# Substitutions in an antibody Fv against a RelE/StbE family toxin

The target is an addiction module toxin of the RelE/StbE family, from Pseudomonadota.

Target sequence: MKRLQWDDRALADLEDIATYLAADSPNAARRVVGDIRAVALLLETSPLFGRKTSKPLVRKLVLFRRPYILTYAVEGDEVRILSVIHQRRNRH

Starting Fv, with its heavy chain (HC) and light chain (LC) each numbered sequentially: VH: EVQLVESGGGLVKPGGSLKLSCAASGFNITFSRLSWVRQSPEKRLEWVATIIIFLEAIYYPDSVKGRFTISRDNAKNTLYLQMSSLRSDDTAIYYCTRLRLGRDFRFYWGQGTILTVSS VL: DIVVTQSPKFMSTSAGDRVSITCKARQDISDSLNWYQQKPGQSPKLLIYRASNRHTGVPDRFTGSGSGTDFTLTISSVQSEDVADYFCQQYYNHQLTFGAGTKLELK

The two are predicted to dock like this:
Amino acid sequence: MKRLQWDDRALADLEDIATYLAADSPNAARRVVGDIRAVALLLETSPLFGRKTSKPLVRKLVLFRRPYILTYAVEGDEVRILSVIHQRRNRH
Amino acid sequence: EVQLVESGGGLVKPGGSLKLSCAASGFNITFSRLSWVRQSPEKRLEWVATIIIFLEAIYYPDSVKGRFTISRDNAKNTLYLQMSSLRSDDTAIYYCTRLRLGRDFRFYWGQGTILTVSS
Amino acid sequence: DIVVTQSPKFMSTSAGDRVSITCKARQDISDSLNWYQQKPGQSPKLLIYRASNRHTGVPDRFTGSGSGTDFTLTISSVQSEDVADYFCQQYYNHQLTFGAGTKLELK
């Protein structure tokens, strides 16, 4: 079981998401941030769930039915959430 | 307007306990990263507790771990610091702070409340 | 805990001089470092965030630089109102640790 950590960039991403959504609906902001947190917690027991990337030890996980991508690193006993990115900005 | 107002400071004997309050206004603490920071008579600044409410995460430095407890009441929009086993070196001004890391980066300090631990 | 070491502890200078204050972290903290100014009887006030970004209302003479382990606050032309205590503060890994502070005085 890995320890979950949040990089400052990922925390900043979450604060931005919560602030943006809360301007229209505080309840929607709570639900979305809660879903992101719940998915991140699953990585403590299933750290390899996300897809590998070109960077060593770094994986991406697309949230189910939410337009967000978690980027995270697995190293030693730690899973570190590196960023939370809105999926629209990552479309090619 | 964002405001943080601390209260509950006072004079306590070594080994005593005290609970500080921080009344927040102008924002919802539920989506916030909040901390208690103290400043000694020698002007040294020391972080003593952090809560990231939307992550349900709490952090303490070793100097106060096991003696201090950070908590909140979301309905009252209020942050607390329960302190126990107080020592003379806990004497300080205690500030409630909010650090917002996003694109709208902000840092807020309250006015502080004074704790004196003296026999 | 991530230790940051701030120097100098005291600085005495003349108005118009250029001064620098340094902060060193024991490990790479990227740009997760802020600078604060504190005047007597007041709470600390944010000057620089994320190592190099000037906070709203902060005069152009205040400049932050560095990343990783070595950080510098520079005041290009010291004014009389800049007499204060200055602190660096890191916020990497949910820890908040402060430098010991620098007292700036005018001669």

All structures and binding changes described here were predicted by computer, and none was measured.

## Trial 1

HC Phe31 to Tyr, HC Leu55 to Tyr, HC Leu101 to Lys and LC Asn93 to Glu together left predicted affinity about the same. The pose shifted. In CDR-H1, Phe31 had rested on target Ala18, Ala29 and Arg30, whereas the tyrosine lay against Leu14, Glu15 and Ala18. In CDR-H2, Tyr55 kept target Trp6 and hydrogen-bonded to Gln5, but gave up Leu11 and a backbone bond to Arg37. HC Lys101 stayed beside target Asp8 and added a backbone bond with Arg9, while LC Glu93 found no steady partner. Gains and losses apparently cancelled, and the starting design remained the running best.

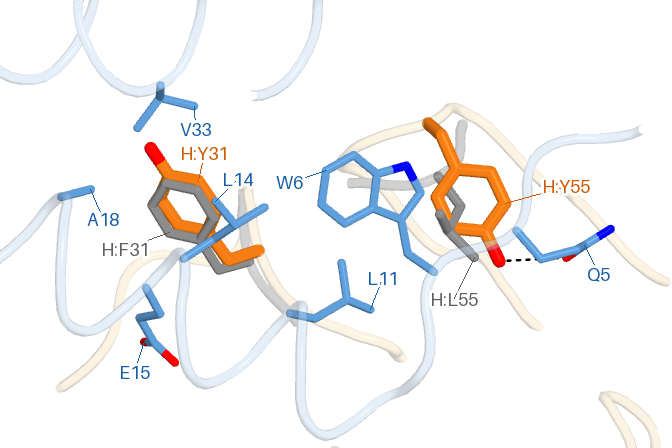
HC Phe31 to Tyr and Leu55 to Tyr near target Trp6, Leu11 and Ala18, with the old binder laid onto the new pose (old side chains gray, new ones orange, target residues blue). Here and below, any dashes link polar atoms that lie close in one sampled model; the discussion ignores those that don't recur across predictions.

## Trial 2

With HC Leu55 to Trp, the modelled interaction got weaker. The leucine had nestled against target Trp6 and Leu11, and its backbone had bonded to Arg37. The variant could not be placed reliably, so its contacts are unknown, but the large indole ring may have been hard to accommodate. Leucine stayed.

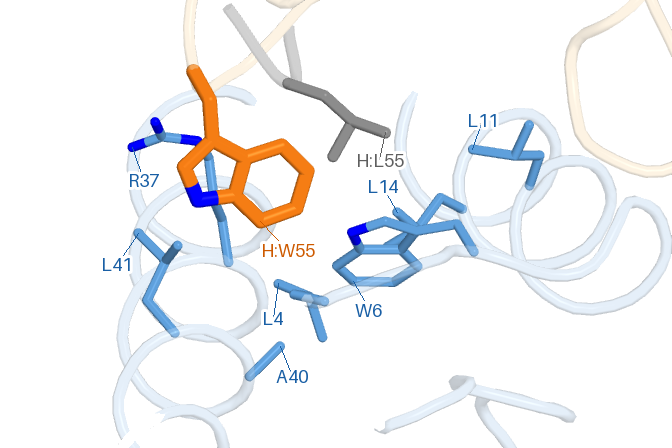
HC Leu55 to Trp, laid onto the earlier design's pose, among target Trp6, Leu11, Leu14 and Arg37.

## Trial 3

HC Arg100 to Ile with LC Tyr92 to Lys made no real difference to predicted binding. The CDR-H3 arginine had only grazed target Glu15 and Thr19, and the isoleucine grazed Glu15. Neither side chain at LC 92 held a steady contact, so there was probably little to lose. Neither substitution was kept.

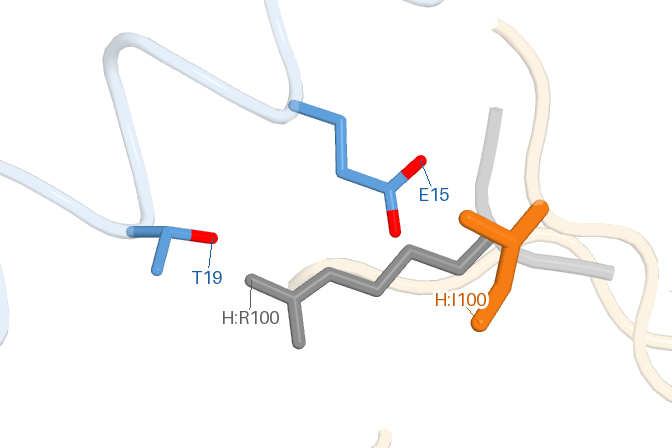
HC Arg100 to Ile beside target Glu15 and Thr19.

## Trial 4

HC Arg100 to Ile, HC Gly102 to Ser, HC Asp104 to Gly and LC Tyr92 to Leu came out level in the prediction. Where glycine had brushed target Ala12, HC Ser102 settled against it and hydrogen-bonded to Glu15 and Asp16. The other positions had little or no contact. The new bonds brought no net gain, perhaps because exposed polar groups already bond well to water. The running best stood.

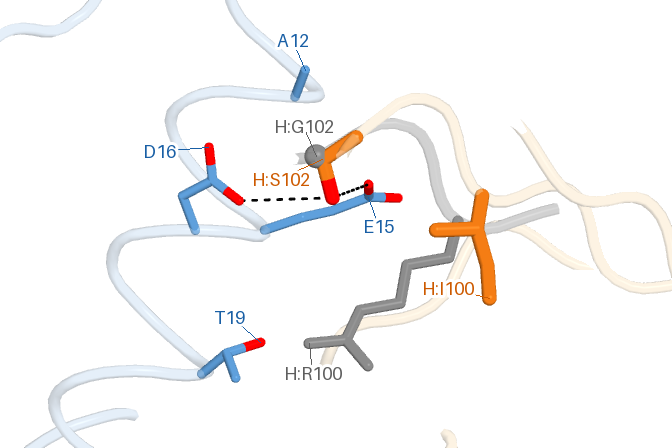
HC Gly102 to Ser and Arg100 to Ile with target Ala12, Glu15, Asp16 and Thr19.

## Trial 5

After LC His94 to Leu, predicted affinity held steady. This CDR-L3 histidine had touched target Leu11 and hydrogen-bonded to the backbone of Trp6. Leucine kept only the nonpolar contact. Elsewhere, LC Tyr92 met target Arg80, while LC Arg50 came near the like-charged target Arg9. The histidine's bond seemed dispensable, but the substitution was not adopted.

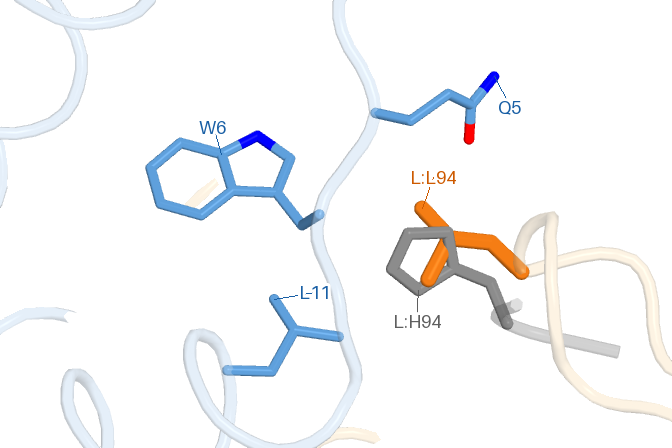
LC His94 to Leu near target Gln5, Trp6 and Leu11.

## Trial 6

HC Thr30 to Asp was predicted to boost binding. The CDR-H1 threonine had scarcely reached target Arg30, whereas aspartate formed a salt bridge with it. As this was the only substitution, pairing a carboxylate with that helical arginine is the likely source of the gain. The variant became the running best.

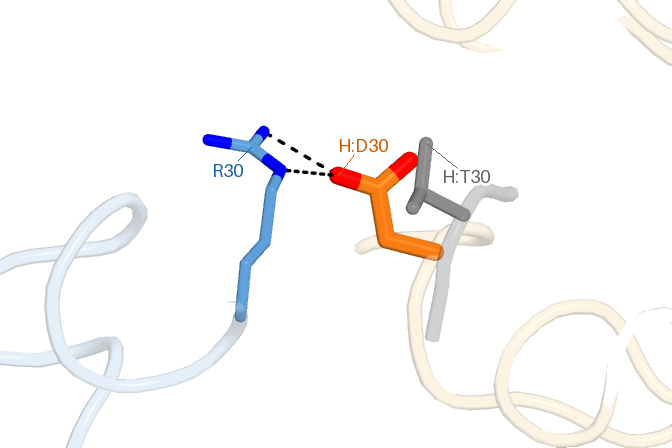
HC Thr30 to Asp next to target Arg30.

## Trial 7

On combining HC Phe31 to Trp, HC Leu99 to Lys, HC Arg100 to Gln and LC Asn93 to Asp, predicted affinity fell sharply. HC Trp31 covered the same target residues as phenylalanine, and HC Lys99 gained a salt bridge with Glu15. However, HC Gln100 lost the bridge that arginine made to target Asp16 in the running best, and LC Asp93 lost a hydrogen bond to Arg80.

The new aspartate also lay near target Asp8, which lost contact with HC Leu101, LC Ser32 and LC Tyr91. Charge repulsion may have contributed, though no single substitution can be blamed. All were discarded.

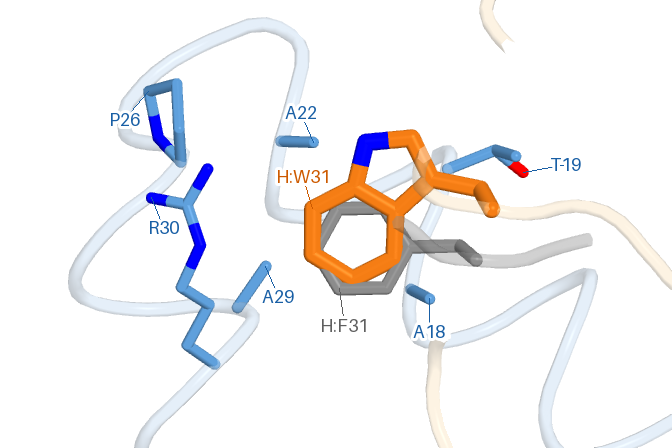
HC Phe31 to Trp against target Ala18, Ala22, Ala29 and Arg30.

## Trial 8

HC Arg98 to Ala came out far behind in the prediction. In the running best, this arginine at the base of CDR-H3 formed a salt bridge with target Glu15, which alanine could neither reach nor complement. LC Asn93 also lost its bond to target Arg80. The arginine may have supported the loop's shape as well as supplying charge, and it was retained.

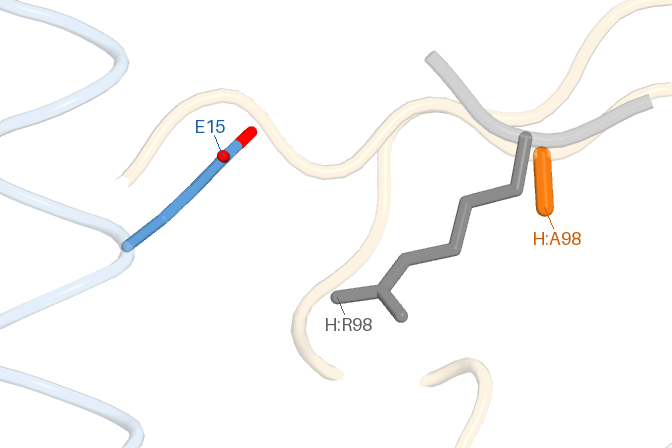
HC Arg98 to Ala near target Glu15.

## Trial 9

The modelled interaction got much weaker with HC Phe31 to Gln and HC Leu101 to Asn. Of the patch formed by target Ala18, Ala22, Ala29 and Arg30, glutamine kept only Ala18. Asparagine left target Asp8 and Ala12 and merely skimmed Glu15, and LC contacts with Asp8 and Arg80 disappeared. HC Arg33 gained a salt bridge with target Glu15, but this apparently could not offset replacing hydrophobic side chains with amides. The pair was dropped.

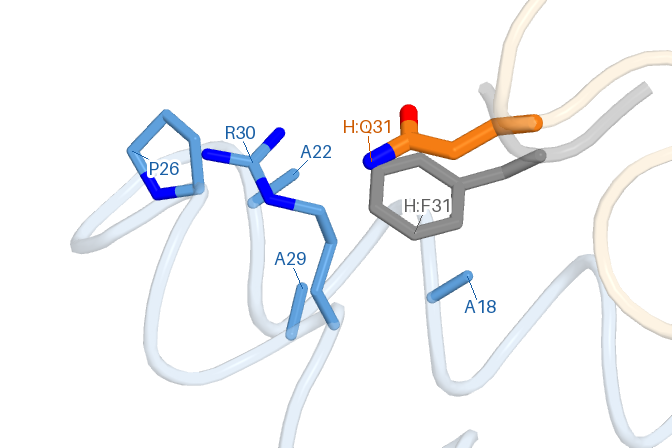
HC Phe31 to Gln facing target Ala18, Ala22, Ala29 and Arg30.

## Trial 10

LC His94 to Asn left predicted binding essentially unchanged. In this running best the histidine only brushed target Gln5, Trp6 and Leu11, and asparagine sat just as lightly by the last two. Together with the leucine result, this suggested a tolerant position. Histidine remained.

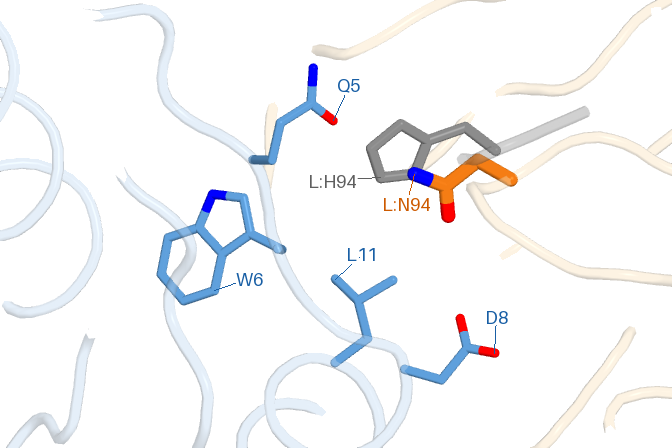
LC His94 to Asn near target Gln5, Trp6, Asp8 and Leu11.

## Trial 11

HC Phe54 to Tyr, HC Leu55 to Gln and HC Arg103 to Asp were together predicted to diminish binding greatly. The original CDR-H2 pair had covered target Trp6, Leu11, Leu14 and Val33, while HC Arg103 had no steady partner. No dependable pose emerged for the variant. Glutamine may have suited that hydrophobic surface poorly, or aspartate the target's nearby acids, but the effects could not be separated. The running best was unchanged.

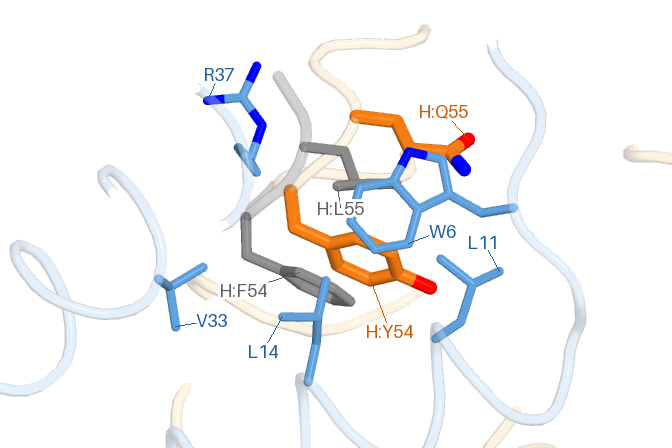
HC Phe54 to Tyr and Leu55 to Gln with target Trp6, Leu11, Leu14, Val33 and Arg37.

## Trial 12

With HC Phe31 to Trp and HC Phe54 to Tyr, predicted affinity rose. Tryptophan kept target Ala18, Ala29 and Arg30 and exchanged Ala22 for Val33. Tyrosine left Val33 but stayed on target Leu11 and Leu14 and hydrogen-bonded to Glu15, plausibly using its ring for the leucines and its hydroxyl for the acid.

Both were carried forward, with the credit shared. Each had appeared in a losing combination, a reminder that a group's result does not judge every member.

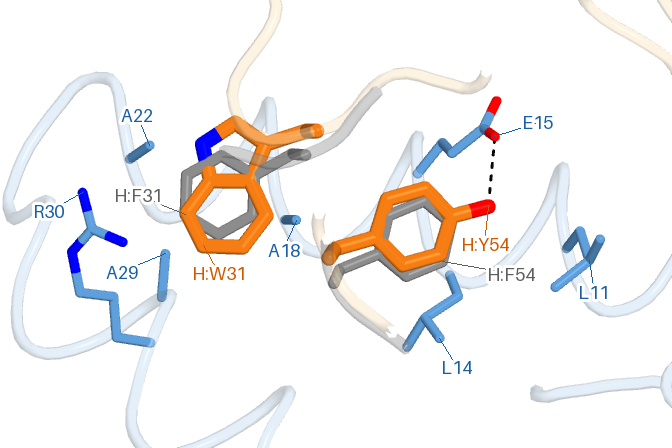
HC Phe31 to Trp and Phe54 to Tyr along target Leu11, Leu14, Glu15, Ala18, Ala29 and Arg30.

## Trial 13

HC Arg33 to Tyr, HC Ala57 to Leu and HC Leu101 to Ala came out ahead in the prediction. HC Tyr33 kept target Leu11 but lost the salt bridge with Glu15, and HC Leu57 just reached Trp6. HC Ala101 withdrew from target Asp8, where HC Arg100 now formed a salt bridge. The smaller residue may have made room for that pairing, since the substituted residues' own contacts hardly explain the gain. All three entered the running best.

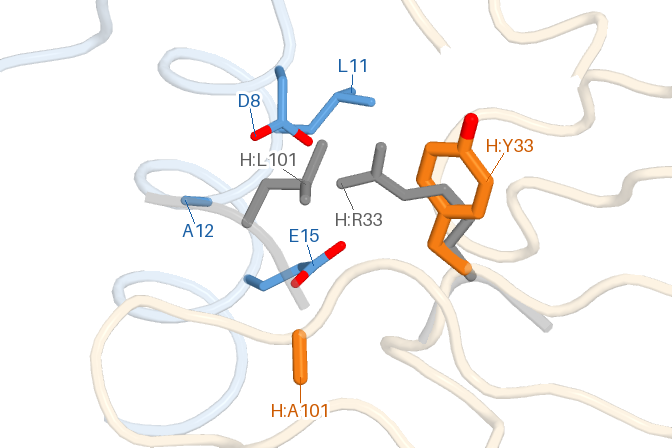
HC Arg33 to Tyr and Leu101 to Ala near target Asp8, Leu11, Ala12 and Glu15.

## Trial 14

Predicted affinity fell steeply after HC Trp31 to Leu and LC Tyr92 to Lys. The tryptophan had covered the patch around target Ala18 and Ala29. The tyrosine, idle in trial 3, by now lay against target Arg80 and made a backbone bond to it. Lysine there might have been repelled, and leucine offered less surface, but the variant's pose was too uncertain to tell. Neither was kept.

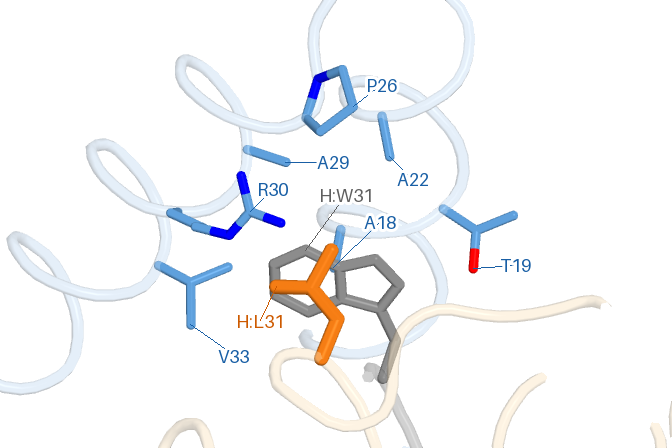
HC Trp31 to Leu among target Ala18, Ala22, Ala29, Arg30 and Val33.

## Trial 15

The modelled interaction got stronger with HC Asn28 to Ile, HC Trp31 to Leu, HC Tyr33 to Arg and HC Arg100 to Ile. The pose shifted. Isoleucine at HC 28, where asparagine had no steady contact, lay against target Pro26 and Arg30. HC Leu31 fitted against target Ala18, Ala29, Arg30 and Val33, so leucine could serve here in this setting.

HC Arg33 restored the salt bridge with target Glu15, and HC Glu56 gained contact with Arg37, while HC Ile100 gave up the bridge to Asp8. Broader hydrophobic contact from CDR-H1 and better pairing with Glu15 may have outweighed that loss. The whole set became the running best.

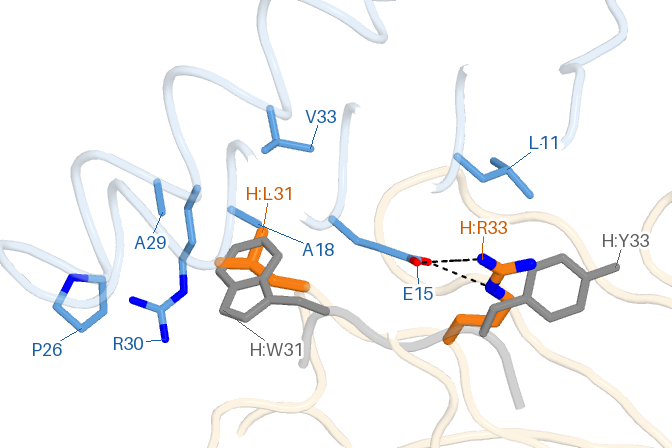
HC Trp31 to Leu and Tyr33 to Arg with target Leu11, Glu15, Ala18, Ala29, Arg30 and Val33.

## Trial 16

HC Arg33 to Tyr with HC Tyr54 to Phe landed far behind in the prediction. These substitutions removed both the charge that paired with target Glu15 and the hydroxyl that bonded to it. The variant had no trustworthy pose. Tyrosine at HC 33 had been acceptable in trial 13, so the double loss or the changed surroundings probably mattered. Both were rejected.

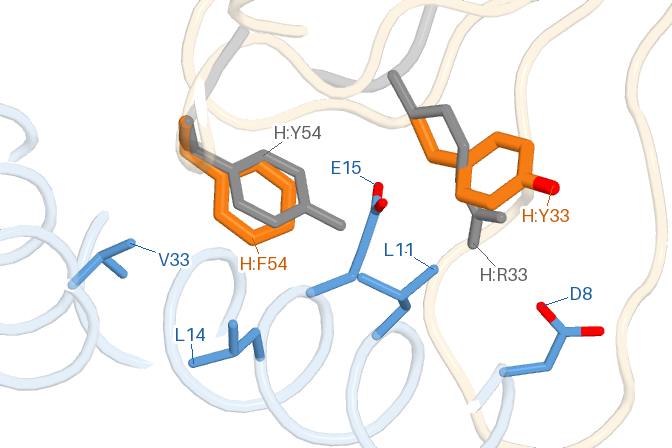
HC Tyr54 to Phe and Arg33 to Tyr near target Asp8, Leu11, Leu14, Glu15 and Val33.

## Trial 17

HC Arg33 to Tyr, HC Tyr54 to Phe, HC Gly102 to Ser and HC Phe105 to Tyr were predicted to diminish binding markedly. HC Tyr33 and Phe54 kept hydrophobic contacts, but neither bonded to target Glu15. HC Ser102 did, and also touched target Asp16, while the previously unengaged HC 105 position bonded to the backbone of Asp8. These additions seemingly could not replace the lost bonds, and HC Ile28 and Leu31 also lost part of their contact. The running best stood.

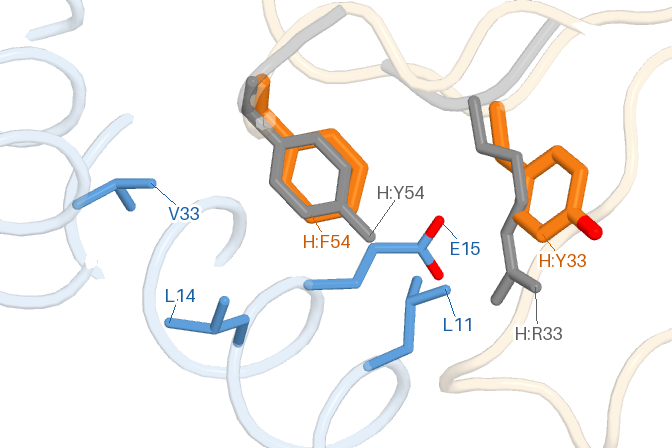
HC Tyr54 to Phe and Arg33 to Tyr against target Leu11, Leu14, Glu15 and Val33.

## The final design

The best design overall came from trial 15. It had a confidently modelled interface and came out far ahead of the start in the prediction. It carried HC Asn28 to Ile, Thr30 to Asp, Phe31 to Leu, Phe54 to Tyr, Ala57 to Leu, Arg100 to Ile and Leu101 to Ala, with the LC unchanged.

Final sequence: VH: EVQLVESGGGLVKPGGSLKLSCAASGFIIDLSRLSWVRQSPEKRLEWVATIIIYLELIYYPDSVKGRFTISRDNAKNTLYLQMSSLRSDDTAIYYCTRLIAGRDFRFYWGQGTILTVSS VL: DIVVTQSPKFMSTSAGDRVSITCKARQDISDSLNWYQQKPGQSPKLLIYRASNRHTGVPDRFTGSGSGTDFTLTISSVQSEDVADYFCQQYYNHQLTFGAGTKLELK

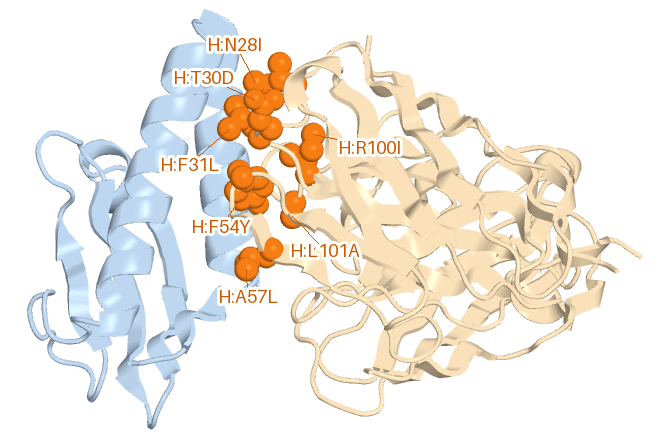
The whole final complex, with the target pale blue, the binder pale orange and side chains that differ from the start as orange spheres.

## What the target wanted

The predictions favored hydrophobic cover for the target's helical face. HC Ile28 and Leu31 covered the region of target Pro26, Ala18, Ala29 and Val33, with aromatics also serving at HC 31. HC Ile52, Tyr54 and Leu55 covered target Leu11, Leu14 and Trp6.

They also favored complementary partners for the target's charges: HC Asp30 for Arg30, HC Glu56 for Arg37, and HC Arg33 with the HC Tyr54 hydroxyl for Glu15. Backbone bonds from HC Ala101 and Arg103 to target Glu15 and Asp16, and contacts from LC Asn93 and the tolerant LC 94 position near target Asp8 and Trp6, completed the interface.

The predictions argued against tryptophan at HC 55, alanine in place of HC Arg98, and removing the HC 33 and HC 54 bonds to target Glu15 together. Glutamine at HC 31 or HC 55 also fared poorly, though only in combinations, and extra hydrogen bonds from CDR-H3 did not by themselves assure a predicted gain.